# Mutations in a nanobody designed against a bacterial RelE/StbE toxin

The starting design is a 115-residue nanobody (VHH) that sets all three CDR loops against a bacterial RelE/StbE replicon stabilization toxin. All structures and binding outcomes here come from computational prediction, not from measurement.

Target sequence: MPYKLLYSETSMKQIRKLHPQIKPVVKSKIEKLQETPFDGKGLEKELAGFQSMRAKRFRIIYKIRGNDQTVEIHDVGHRKDIYELFKDAIAK

Starting nanobody: EVQLVESGGGLVQTGDSLRLSCAASGSVSESDIMAWFRQAPGKQRELVARVFGESDTKYADFAKVRFTISRDTAKQTVYLQMSSLRPEDTAVYYCAVLTVWIDYWGQGTQVTVSS

Predicted structure:
């Protein structure tokens, strides 16, 4: 059965602000995560436990919650910025 | 494919209370935001309050003391309890479900507060 999707408030705001040419790509990648949630890259150190999926120059940071088969979408942003910004956000 | 039905509006006097209700049909996720907006004549639509998840609430400054938003996730229903109503609260109140992809809006319910 496909995984359920949950979005953080932050990721919702970020996705809603994406350019129209990027938004469909991000949507397609998120929908694929419902079928193959472990296809992303596991993150390390302060971001251990999160995964990252590529959508062109953007990255989708998510977490796999195995107990109820849920993919939690935590952050979406440009590859140059996203890991430091997300690291700072969860440190607080 | 979410449809919203508001109820509870009407004509009341200054100082009265009203409770607005909004039931959603179709699938609403707990990560979707349920919200109340209002629009007075000649003004832009403005956020009154919103709830994310079960209990993560935010309010406009004018609503913080007098209004309470709540959500019954099992019934897919959002409420707005309005107390100490003033003439400046007169507006059409809109229920909204804000998803990551699309926003859904109700038809609105009129609240009129007479002096």
């Amino acid at each position: 059965m496909p995984y359920k999707l949950l979005y953080s408030e932050t990721s919702m705001k970020q996705i809603r602000k994406l350019h129209p040419q990027i938004k469909p790509v991000v949507k397609s990648k998120i929908e694929k995560l419902q079928e193959t949630p472990f296809d992303g890259k596991g993150l390390e150190k302060e971001l251990a436990g999160f995964q990252s999926m590529r959508a062109k120059r953007f990255r989708i940071i998510y977490k796999i919650r195995g107990n109820d088969q849920t993919v939690e979408i935590h952050d979406v942003g440009h590859r140059k910025d996203i890991y430091e910004l997300f690291k700072d956000a969860i440190a607080k | 494919e979410v449809q919203l039905v508001e109820s509870g509006g009407g004509l009341v006097q200054t100082g009265d209370s009203l409770r607005l209700s909004c039931a959603a049909s179709g699938s609403v996720s707990e990560s979707d935001i349920m919200a109340w907006f209002r629009q007075a004549p000649g003004k832009q639509r403005e956020l009154v309050a919103r709830v994310f998840g079960e209990s993560d609430t935010k309010y406009a400054d004018f609503a913080k003391v007098r209004f309470t938003i709540s959500r019954d996730t099992a019934k897919q229903t959002v409420y707005l309890q309005m107390s100490s109503l003033r003439p400046e609260d007169t507006a059409v109140y809109y229920c909204a479900v804000l998803t990551v992809w699309i926003d859904y809006w109700g038809q609105g319910t009129q609240v009129t507060v007479s002096s």

Residues are numbered sequentially along each chain, not by an antibody scheme. CDR1 lies against a target strand at L6 and Y7 and reaches helical M12. CDR2 meets the target's S8 and E9, where a short loop leads into a helix. CDR3 covers target Y7 and the helical residues M12, I15, R16, K23 and K27. Each mutant is made from, and compared with, the best design so far, called the incumbent.

## 1. F52→Q

The CDR2 mutation F52→Q is predicted to diminish binding. The binder's phenylalanine rests against target S8 and E9, whereas the glutamine mutant cannot be placed with confidence. A flexible amide is probably a poor substitute for the broad, rigid face of a ring. The starting design remains the incumbent.

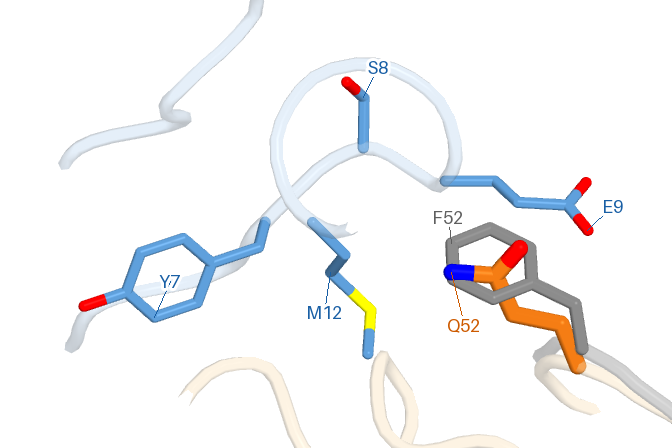
F52→Q laid onto the earlier pose near target Y7, S8, E9 and M12, with the old side chain gray, the new one orange and target residues blue. Each close-up shows one of several predicted models, with close polar atoms joined by dashes; the text goes by what most predictions agree on, which may be fewer bonds.

## 2. F52→Y

With F52→Y, the modelled interaction gets stronger. Tyrosine keeps the packing on target S8 and E9 and adds a hydrogen bond to the backbone of target Y7, while binder I33 gains contact with E9. The hydroxyl appears to supply a polar anchor without sacrificing the ring. This mutant becomes the incumbent.

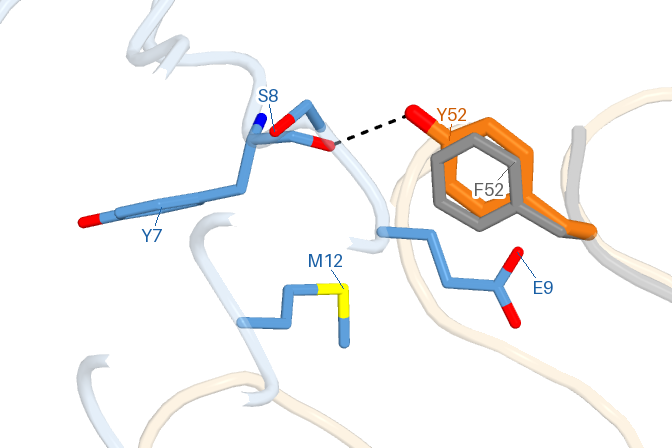
F52→Y beside target Y7, S8, E9 and M12.

## 3. S29→I + W101→E

The double mutant S29→I + W101→E is far less likely to bind, by the model. In the incumbent, S29 of CDR1 only grazes target L5 and L6, while W101 of CDR3 lies against target I15, K23 and K27. The mutant has no reliable pose. Glutamate might seem to suit two lysines, but their long hydrocarbon stems also offer a surface for a ring. Losing the tryptophan is a plausible cause, although the two mutations are not separated. Neither is kept.

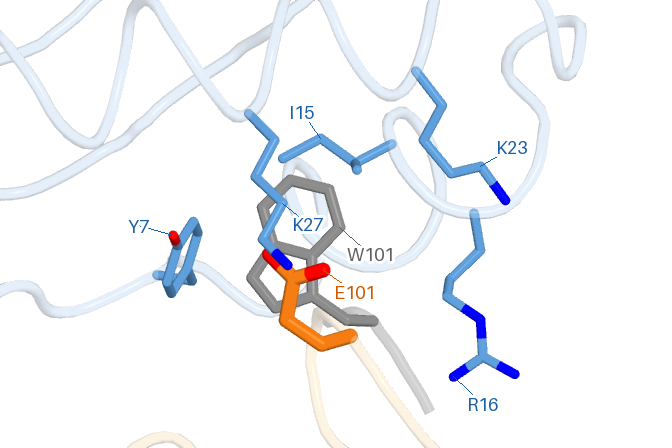
W101→E laid onto the earlier pose, with target Y7, I15, R16, K23 and K27.

## 4. S31→L

In CDR1, S31→L is predicted to diminish binding sharply. The serine sits against target L6 and Y7 and hydrogen-bonds to the Y7 backbone. With leucine, the model finds no dependable arrangement. A larger side chain without a hydroxyl may be unable to approach the strand so closely, and serine stays.

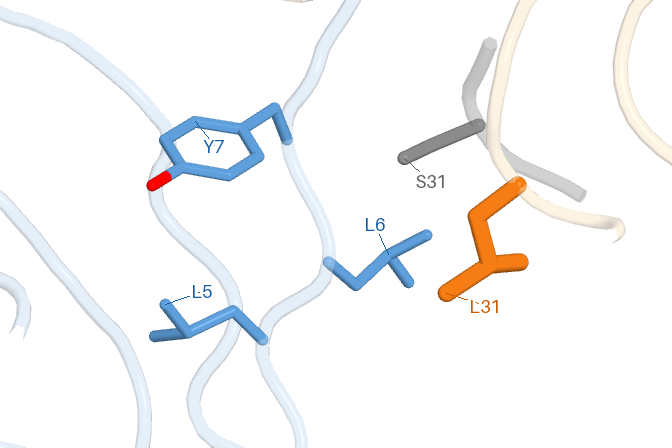
S31→L beside target L5, L6 and Y7.

## 5. R50→K

The CDR2 mutation R50→K leaves predicted binding about the same. Lysine forms the salt bridge to target E9 just as arginine does, though binder I33 loses its packing on that glutamate. Either long, positive side chain seems adequate here. With no gain, the incumbent retains R50.

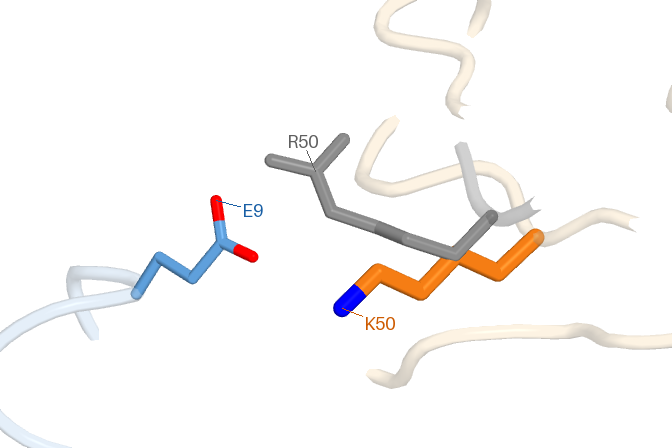
R50→K opposite target E9.

## 6. V100→W

The modelled interaction gets much weaker with V100→W in CDR3. Valine nestles against target Y7, M12 and I15, a hydrophobic patch where strand meets helix. The tryptophan mutant yields no trustworthy pose, possibly because its double ring needs more room than the patch allows. V100 is retained.

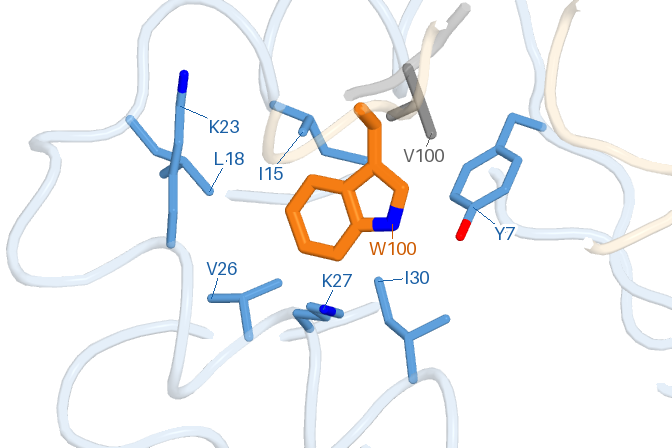
V100→W among target Y7, I15, L18, K23, V26, K27 and I30.

## 7. I33→V

I33→V, in CDR1, makes the nanobody far less likely to bind, by the model. Isoleucine packs against target E9 in the incumbent, whereas valine merely brushes E9 and M12. Removing a single methyl group apparently leaves the side chain too short to fill this space. The incumbent keeps I33.

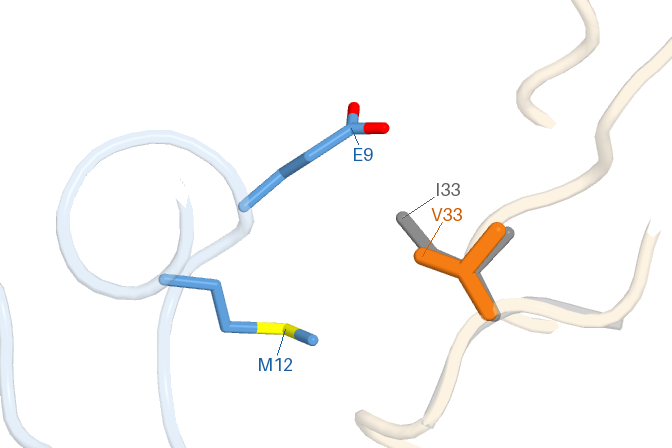
I33→V near target E9 and M12.

## 8. T99→P

A large drop in binding is predicted for T99→P. This CDR3 threonine hydrogen-bonds to target R16 through its own backbone, and the proline mutant cannot be positioned reliably. Proline restricts backbone angles and lacks an amide hydrogen, so it may disturb the loop shape that presents this bond. The mutation is discarded.

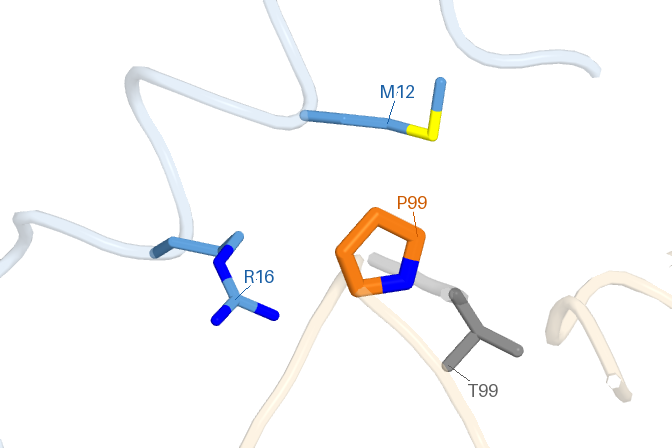
T99→P with target M12 and R16.

## 9. R50→T

R50→T weakens the modelled interaction. Threonine makes no consistent contact with the target, so the salt bridge from position 50 to target E9 disappears, as does the packing of binder I33 on E9. Binder K58 pairs with the glutamate instead, but evidently does not compensate. Together with the lysine mutant, this suggests that position 50 needs reach and positive charge. R50 stays.

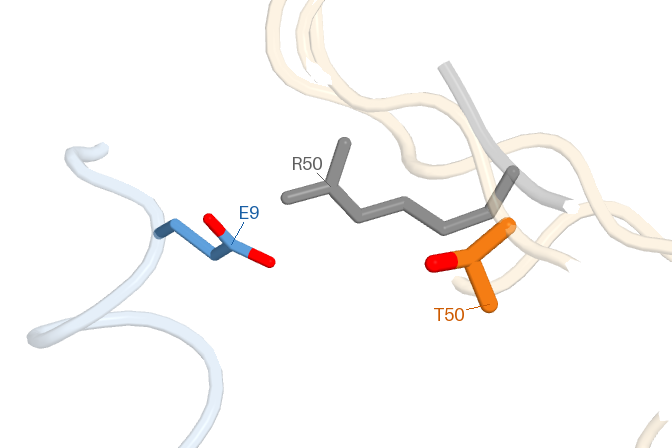
R50→T opposite target E9.

## 10. D103→S

The CDR3 mutant D103→S is much less likely to bind, by the model. Aspartate forms a salt bridge with target R16, the same residue that the binder's T99 backbone engages. Neutral serine cannot supply that charge pairing, which may explain why no confident placement emerges. The incumbent is unchanged.

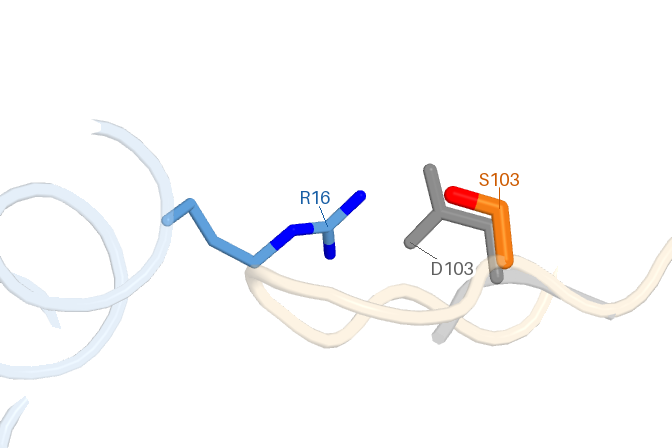
D103→S laid onto the earlier pose beside target R16.

## 11. E30→I + I102→N

Together, E30→I + I102→N are predicted to boost binding. In CDR1, isoleucine packs on target L6 as the glutamate did. In CDR3, asparagine only skims target R16, like the isoleucine before it. The contacts therefore do not explain the gain. A nonpolar partner may suit L6, and a polar residue may sit more comfortably near R16, but neither mutation can be credited alone. Both enter the new incumbent.

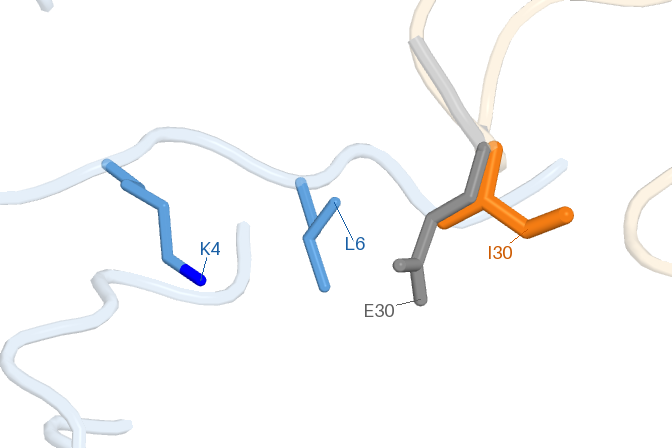
E30→I beside target K4 and L6.

## 12. L98→I + V100→I

With L98→I + V100→I, both in CDR3, the modelled interaction gets far weaker. In the incumbent, L98 makes only glancing contact with target M12 and R16, while V100 packs on target Y7, M12 and I15. The mutant gives no dependable pose. Extra bulk at position 100 would fit the tryptophan result, but branching closer to the backbone at position 98 could also distort the loop. Neither mutation is carried forward.

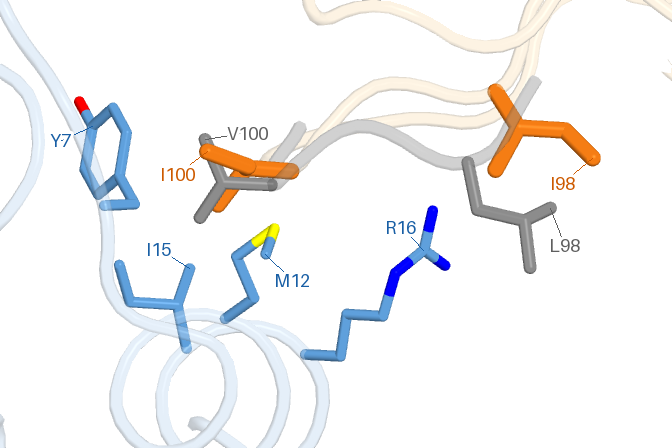
L98→I + V100→I with target Y7, M12, I15 and R16.

## 13. S31→E

S31→E is predicted to diminish binding greatly. Serine packs on target L6 and Y7 and bonds to the Y7 backbone, whereas the glutamate mutant has no well-defined position on the target. Since a nonpolar and a charged replacement both fare badly, their shared greater size is a likely problem, perhaps along with the missing hydroxyl. S31 remains.

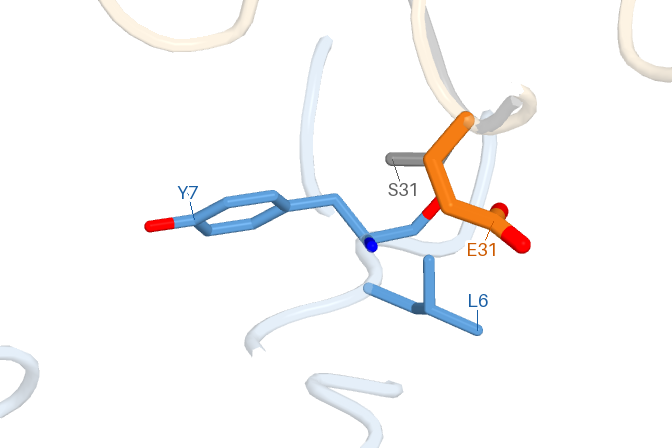
S31→E laid onto the earlier pose near target L6 and Y7.

## 14. Y52→W

By the model, Y52→W leaves the nanobody far less likely to bind. Tryptophan still lies against target S8, but loses tyrosine's packing on target E9 and its hydrogen bond to the Y7 backbone. Binder D56 no longer sits close to the like-charged E9, yet any relief is insufficient. The four residues seen at position 52 suggest a preference for a single ring, ideally bearing a hydroxyl. Y52 is kept.

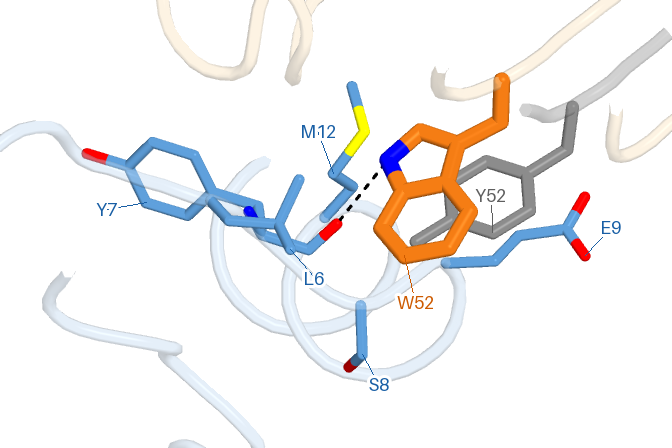
Y52→W beside target L6, Y7, S8, E9 and M12.

## 15. S29→N

The modelled interaction gets weaker with S29→N. The CDR1 serine has only marginal contact with target L5 and L6, while asparagine forms a hydrogen bond to the L5 backbone. This added contact does not account for the decline, and shows that an extra bond need not improve a design. The incumbent keeps S29.

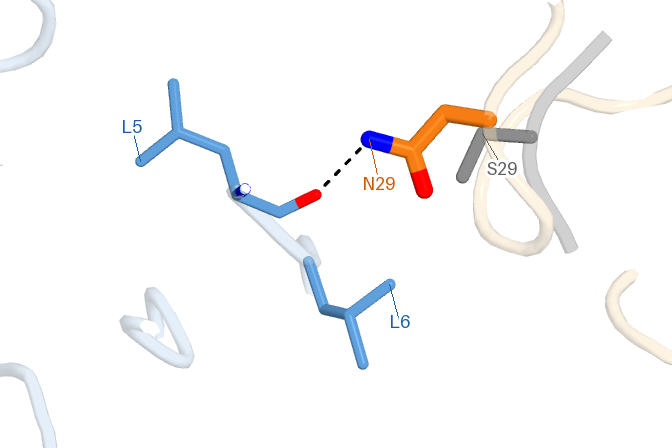
S29→N next to target L5 and L6.

## 16. D56→T

In CDR2, D56→T is predicted to boost binding. Aspartate places a negative charge close to target E9, whereas neutral threonine only lightly touches it. Binder Y52 also gains packing on target M12. Relief of charge repulsion is the likely benefit, possibly helped by a closer fit of the tyrosine. This mutant becomes the incumbent.

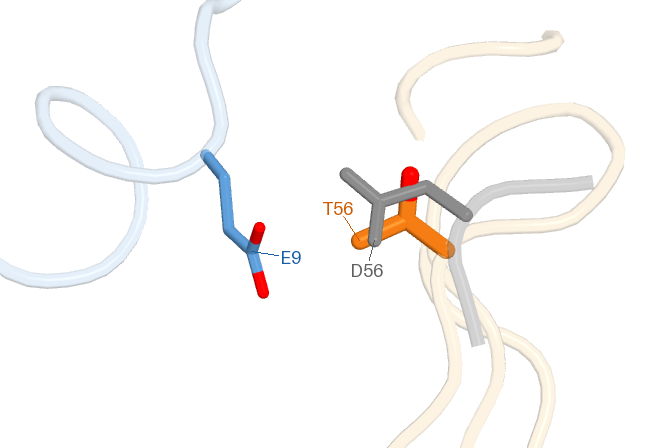
D56→T near target E9.

## The final design and what the target favors

The best design overall carries E30→I + F52→Y + D56→T + I102→N. It is predicted to bind far better than the starting nanobody, although confidence in its modelled interface is only moderate.

Final nanobody: EVQLVESGGGLVQTGDSLRLSCAASGSVSISDIMAWFRQAPGKQRELVARVYGESTTKYADFAKVRFTISRDTAKQTVYLQMSSLRPEDTAVYYCAVLTVWNDYWGQGTQVTVSS

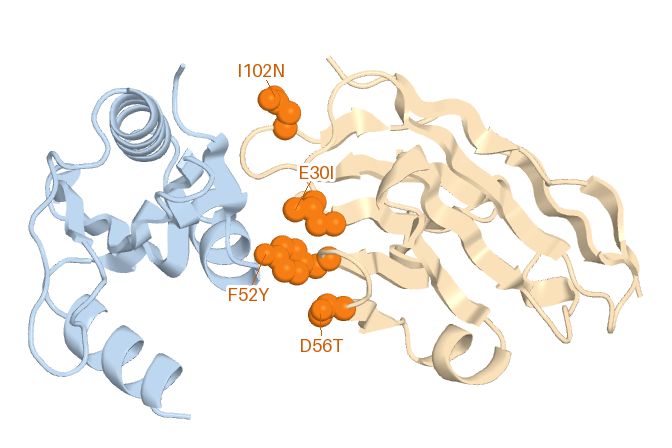
The whole final complex, with the target pale blue, the binder pale orange and side chains that differ from the start as orange spheres.

Along the target's strand and the loop after it, the predictions favor a small serine at binder position 31 and a tyrosine at 52. Both hydrogen-bond to the backbone of target Y7. In the final model, Y52 also bonds to the E9 backbone and packs on target S8, E9 and M12.

On the hydrophobic surface, they favor closely fitted side chains: isoleucine at binder position 33 against target M12, and valine at 100 against target Y7, M12 and I15. Binder W101 spans target I15, K23, V26, K27 and I30, though it is never mutated alone.

Among the charged residues, target E9 is best matched by arginine or lysine at binder position 50 and a neutral residue at 56, even though R50 also lies near the positive target K13. Target R16 is best served by aspartate at binder position 103 and a hydrogen bond from the T99 backbone.

The predictions disfavor larger side chains at binder position 31, asparagine at 29, a shorter side chain at 33, glutamine at 52, tryptophan at 52 or 100, proline at 99, and loss of the charge at either 50 or 103.